Scientist: The target is an Activator of Hsp90 ATPase homologue 1/2-like C-terminal domain-containing protein from Agreia. Its sequence, possibly a single domain, is: MVFDANAAPMRPRRAVESQLLVPFPASVVWPCLVDPVLLDGWLGHVLTDGRVGGRFAIVWPLGEPHEADWFGTIDESEPLRRLSIDFDPYVRLSFDLAPGLASDPRSCTVTVVHDASLAASEARAVAAFWAERLDDLSELLRGRPVDWNHTTKH

The starting design is a 70-residue minibinder: MSILDQLGLTEEEKNELLSRFGGNIRRIAAELLWKFAHTDPERLEHAIRVFEALGNPRILRHIRWLREAQ

Predicted starting complex, target first:
């Protein structure tokens, strides 16, 4: 074991959390996490079996700065509550749906956790990335037109 | 001859893929490989041969992943 904490740049394990509150219940939000047609409207081109132990791949848009597409296995899928994908060895990604505002029983909080080995600057970039993805999810849920073949910036 | 021509697609299939994905060969490959893996093993084997010959590293990684998950 190496005891010199400064021998190389540090990329400790970080769980970057992002949240979105929407005026839609989990029953409306959940399809946006599991249906590839809806996923392409805010996240990317997803290929999935949709079941625990099944596949979940994300093919990133053309010109996206990701070094590689993500290929994963679904660890958990509890409808209306939780989806967790292991994109070994790079990223573990989870989505949790919970009640939103107590004053609005038809609201939902979406929490995304991106768990990876990340330098501080990478963690900031990951947070910015998911903030943008969740903004696009919010627009999709509100029924705004989305170019199916592109990101929302087309 | 284009990659789409080498895949033995009908004109309707080509037009649909181009409408959905433009010229993004990575998305086209991902969609076709996934669809054929679930519906048509003979077309899957042919598409794999065509895309392997293309040599795109991201498509090759996708093919390896499909094979390993079988």
């Amino acid at each position: 074991m190496v005891f010199d904490a400064n021998a190389a740049p540090m990329r400790p394990r970080r769980a970057v959390e992002s949240q979105l509150l929407v005026p839609f219940p989990a029953s409306v939000v959940w399809p946006c996490l599991v249906d590839p047609v809806l996923l392409d409207g805010w996240l990317g081109h997803v290929l999935t079996d949709g079941r625990v132990g099944g596949r979940f791949a994300i093919v990133w848009p053309l010109g996206e700065p990701h070094e590689a597409d993500w290929f994963g296995t679904i660890d958990e899928s509890e409808p209306l509550r939780r989806l967790s994908i292991d994109f070994d060895p790079y990223v573990r990604l989870s989505f949790d749906l919970a009640p939103g505002l107590a004053s609005d029983p038809r609201s939902c909080t979406v929490t995304v956790v991106h768990d990876a080995s990340l330098a501080a600057s990478e963690a900031r970039a990951v947070a910015a990335f998911w903030a943008e993805r969740l903004d696009d999810l919010s627009e999709l849920l509100r029924g705004r037109p989305v170019d199916w073949n592109h990101t929302t910036k087309h | 001859m284009s990659i789409l021509d080498q895949l033995g697609l009908t004109e309707e299939e080509k037009n649909e893929l181009l409408s959905r994905f433009g010229g993004n060969i990575r998305r086209i490959a991902a969609e076709l490989l996934w669809k054929f893996a679930h519906t048509d093993p003979e077309r899957l084997e042919h598409a794999i041969r065509v895309f392997e010959a293309l040599g795109n590293p991201r498509i090759l990684r996708h093919i390896r992943w499909l094979r390993e998950a079988q």

How does it sit?

Colleague: Every structure and outcome here is a computed prediction, untested by experiment. The binder lies mainly against the target's strands. F21 in its helix 2 and E31 in helix 3 meet target H45. Also in helix 3, R27 pairs with target D40, and W34 covers target L47, T48, D49 and R55. From helix 5, R61, H62 and W65 gather around target F71, while R58 pairs with target D69.

Scientist: Binder A69, in helix 5, rests against target R55 and hydrogen-bonds to it through the backbone. What would you expect A69G to do to binding?

Colleague: Probably strengthen it, so the swap enters the parent sequence, our best design so far. Glycine only grazes R55, so the contacts don't explain the gain.

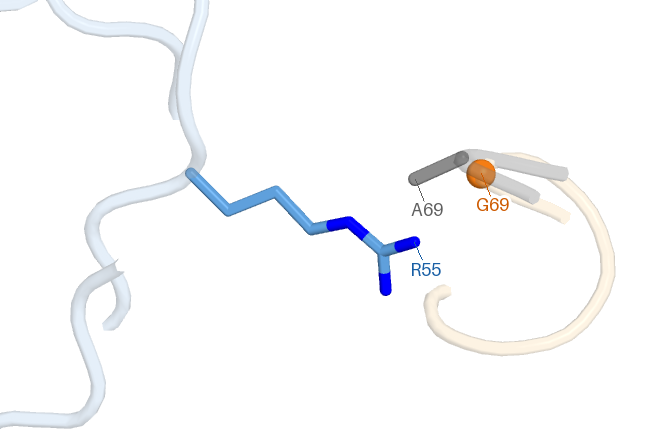
A69G beside target R55, with the old side chain gray, the new one orange and target residues blue. Only one of the repeated predictions is pictured each time, with dashes for its possible hydrogen bonds; some don't hold up in repeat predictions, and the text doesn't count them.

Scientist: Binder R61, in helix 5, lies against target F71. Before I order R61L, is it predicted to hurt binding?

Colleague: Yes, predicted binding suffers, and R61 stays. The variant cannot be placed reliably on the target. Arginine can lay its flat, charged end against an aromatic ring, which may suit F71 better than leucine's branched hydrocarbon.

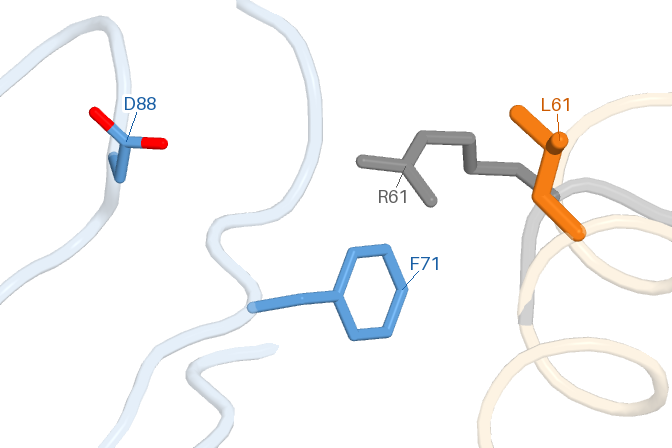
R61L with target F71 and D88.

Scientist: Binder W65, also in helix 5, spans target R55, A57 and F71. Does W65I weaken or strengthen the modelled association?

Colleague: It weakens it greatly in the prediction, leaving the binder's position uncertain. Isoleucine probably cannot cover the surface that tryptophan's broad ring does.

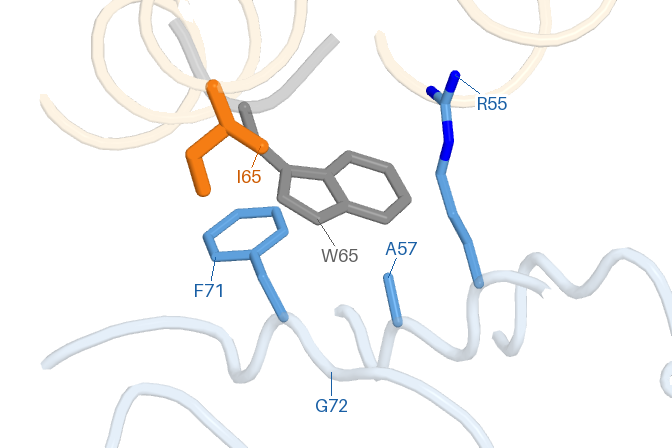
W65I, laid onto the earlier design's pose, with target R55, A57, F71 and G72.

Scientist: N24 sits in a binder loop without a consistent target contact. Is N24D expected to hold on as well as the parent sequence?

Colleague: Yes, it's predicted to hold even better, and it carries forward. The aspartate settles against target L62, while binder R27 gains packing with target V59, and binder E31 with target H45. Aspartate often stabilizes the start of a helix, so it may help seat helix 3.

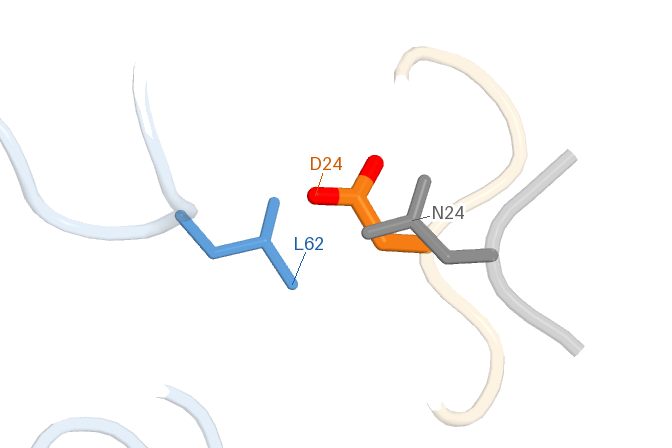
N24D with target L62.

Scientist: Binder G69 only brushes target R55. True or false: G69D would boost predicted affinity.

Colleague: False; computed affinity stays about level, and glycine remains. The aspartate lies against R55 and forms a salt bridge, but the attraction may only repay the cost of shedding water from the charges.

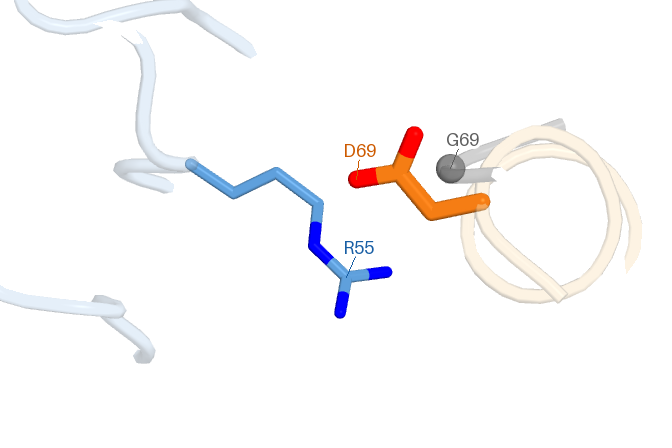
G69D with target R55.

Scientist: Binder S19, in helix 2, has no lasting contact with the target. What should S19A do to binding, if anything?

Colleague: Probably nothing, so serine stays. Alanine doesn't engage the target either, and its preference for helices brings no evident benefit.

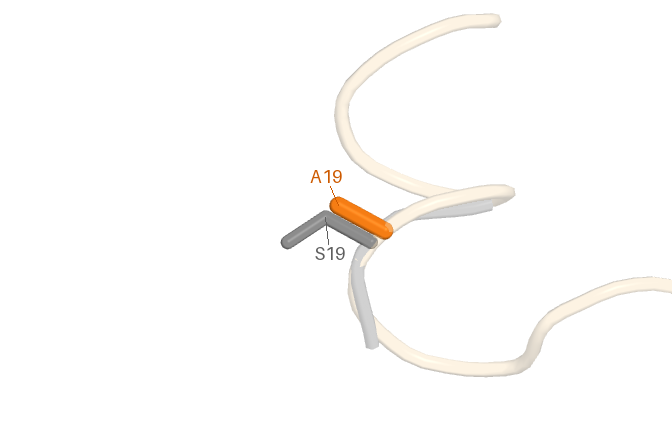
S19A, with no target residue close enough to be drawn.

Scientist: Binder E31, in helix 3, presses against target H45 and hydrogen-bonds to it. Before E31R goes on the order sheet, is it expected to hurt?

Colleague: Yes, predicted binding suffers badly, and no dependable arrangement emerges. Glutamate can accept a hydrogen bond from histidine. Arginine is a longer, positively charged donor, so it probably cannot fill that role.

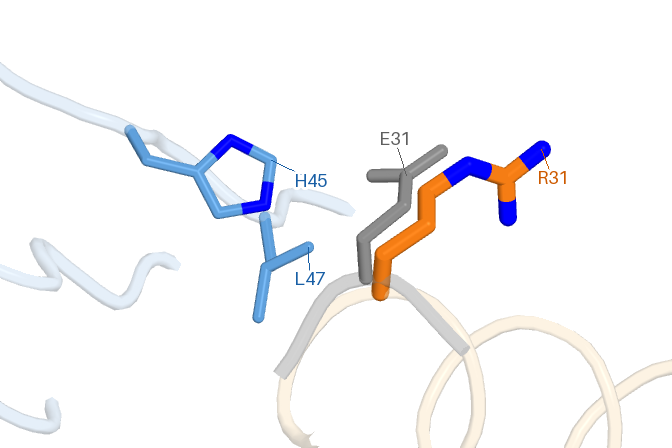
E31R with target H45 and L47.

Scientist: Back to binder W65, lying across target R55, A57 and F71. Does W65E weaken or strengthen the predicted association?

Colleague: It's predicted to weaken it. Glutamate still touches F71 and makes a salt bridge and a backbone hydrogen bond with R55. Binder A30 now meets target V59, and binder H62 hydrogen-bonds to target D69, but binder R58 loses its contacts with target A68 and the backbone of target H66. Charge pairing apparently cannot replace the large ring.

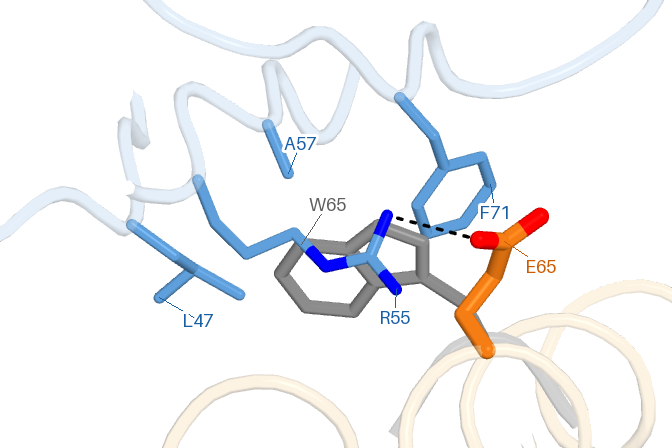
W65E with target L47, R55, A57 and F71.

Scientist: G22, in a binder loop, just skims target N149. Would G22Y be expected to hold on as well as before?

Colleague: Yes, about as well in the prediction, so glycine stays. Tyrosine finds no regular partner on the target, which may be why its bulk adds nothing. Binder R58 loses its hydrogen bonds to the backbone of target H66 and E67, at no apparent cost.

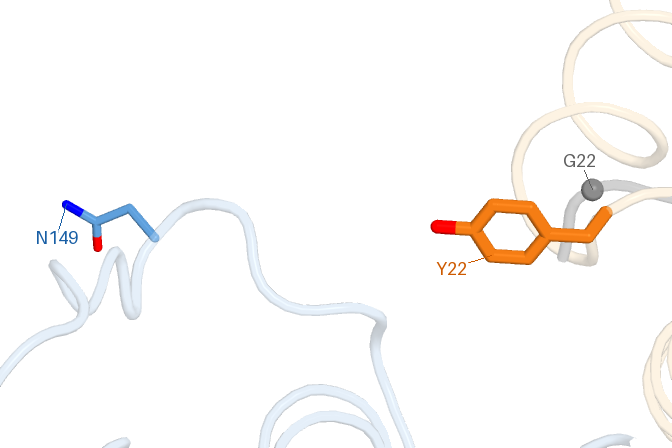
G22Y with target N149.

Scientist: Binder L66, in helix 5, makes glancing contact with target R55. True or false: L66E would raise computed affinity.

Colleague: False; predicted affinity is essentially unchanged, and the swap is set aside. Glutamate forms a salt bridge with R55, but as in the G69D round, pairing with that arginine seems to bring little net reward.

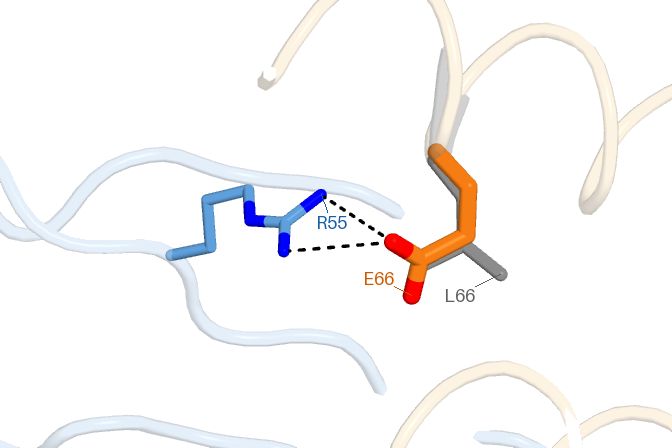
L66E with target R55.

Scientist: Binder F21, in helix 2, leans on target H45. What do you expect F21L to do to binding strength?

Colleague: Probably weaken it severely. The variant has no trustworthy placement from which to read contacts. Leucine is hydrophobic too, so I infer that phenylalanine's flat ring or longer reach matters against the histidine.

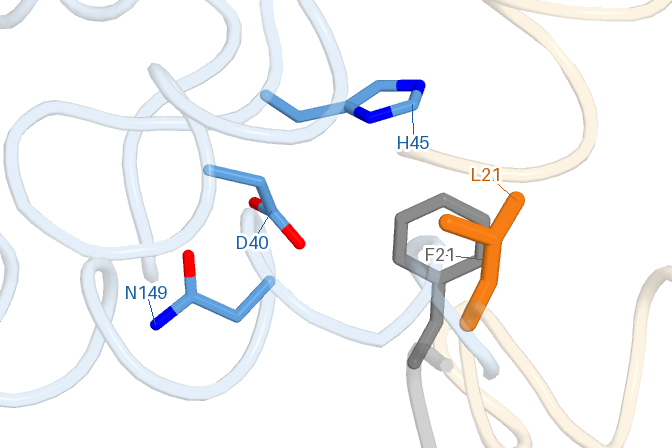
F21L with target D40, H45 and N149.

Scientist: W65L puts leucine where the binder's tryptophan covers target R55, A57 and F71. Before I order it, does it hurt modelled binding?

Colleague: Yes, modelled binding falls sharply, and how the variant sits is unclear. Leucine, isoleucine and glutamate all fall short, suggesting that this patch needs a broad aromatic surface. Glutamate may lose less because it can pair with R55.

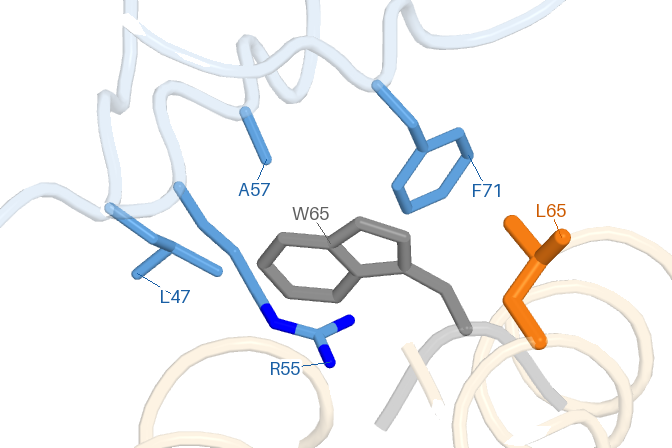
W65L with target L47, R55, A57 and F71.

Scientist: Binder R26, in helix 3, hydrogen-bonds to the backbone of target W60 and forms a salt bridge with target D69. Does R26V weaken or strengthen the computed association?

Colleague: It's predicted to strengthen it greatly, and it joins the parent sequence. Valine only brushes target V59 and D69. However, binder R58 takes over the bond to the W60 backbone, leaving target H66, E67 and A68, and binder H62 gains a hydrogen bond to target D69. The arginines may have been competing for one site, with the smaller valine letting R58 settle in.

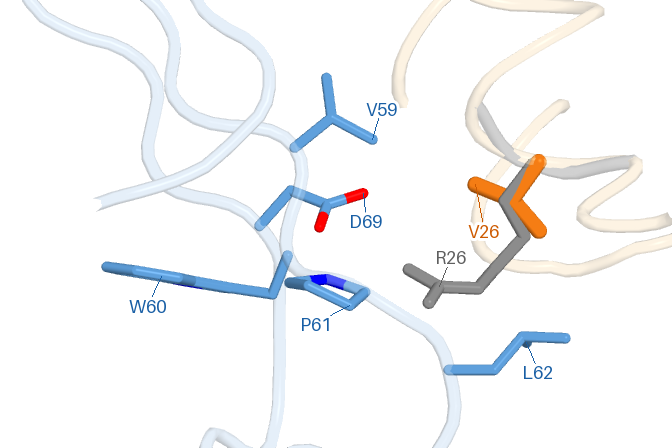
R26V with target V59, W60, P61, L62 and D69.

Scientist: Q70, at the binder's tail, makes no sustained target contact. Should Q70Y hold on as well as the parent sequence?

Colleague: Yes, its predicted hold is much the same, so glutamine remains. Tyrosine also stays unengaged, probably too peripheral to help. Binder D24 loses its contact with target L62 without a clear penalty.

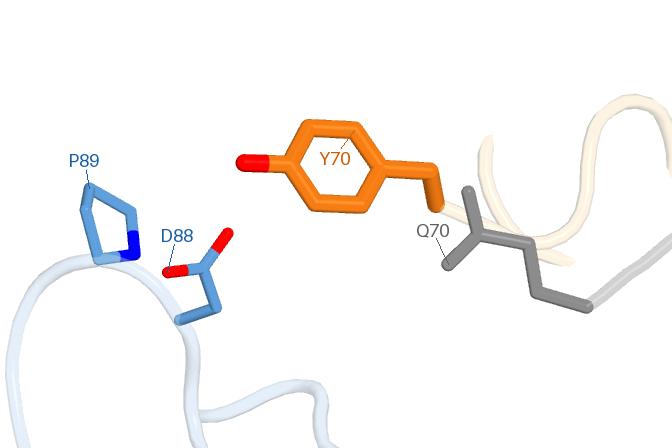
Q70Y, with the old binder laid onto the new pose, beside target D88 and P89.

Scientist: Binder L66 still only grazes target R55. True or false: L66I would boost predicted affinity.

Colleague: True, computed affinity goes up, and the swap is kept. Isoleucine touches R55 just as lightly, so the contacts offer no explanation for this round.

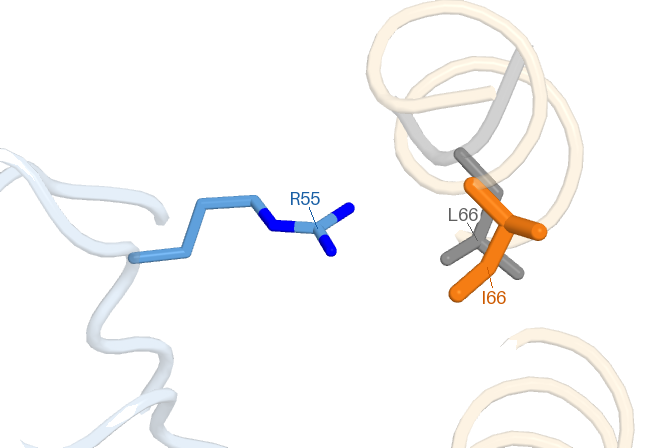
L66I with target R55.

Scientist: Binder V26 sits at the fringe of target V59 and D69. What would you expect from V26L?

Colleague: Probably weaker binding, so valine stays. Leucine reaches target L62, but binder R27 and H62 both lose their packing against target V59. Like arginine, it may take up enough room to keep other side chains from seating well.

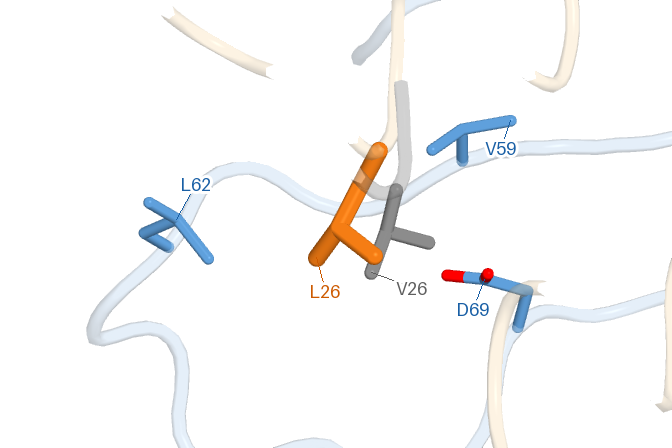
V26L with target V59, L62 and D69.

Scientist: Which design comes out best overall?

Colleague: N24D+R26V+L66I+A69G, predicted to bind far better than the start, with a confidently modelled interface: MSILDQLGLTEEEKNELLSRFGGDIVRIAAELLWKFAHTDPERLEHAIRVFEALGNPRILRHIRWIREGQ

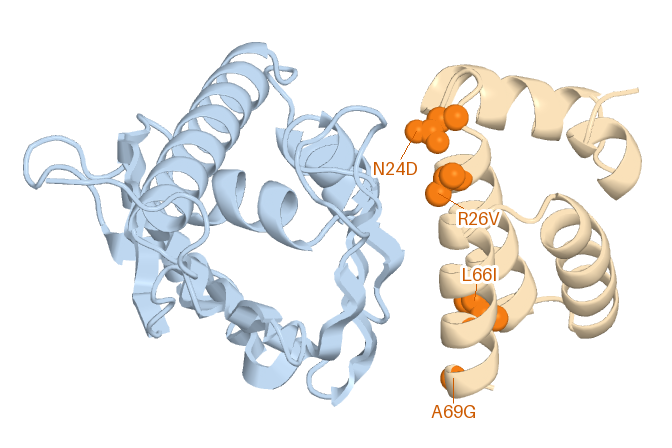
The whole final complex, with the target pale blue, the binder pale orange and side chains that differ from the start as orange spheres.

Scientist: So what does this target want from a binder?

Colleague: The predictions favor aromatic rings at binder F21, against target H45, and at binder W65, across target L47, R55, A57 and F71. They also favor a hydrogen-bond acceptor at binder E31 for target H45, and arginine at binder 61 for target F71. Around those, the binder does best with a compact valine at 26, aspartate at 24, isoleucine at 66, and glycine or aspartate at 69.

Other contacts carry the modelled interface but are untested by swaps: binder R27 with target D40, binder A30 with target V59, binder W34 over target L47 to D49, and binder R58 and H62 with target D69.

The predictions argue against replacing binder F21, R61 or W65 with branched aliphatic side chains, making 65 acidic, reversing the charge at 31, or putting a longer side chain at 26. Extra salt bridges to target R55 and tyrosines at the binder's periphery bring no expected gain.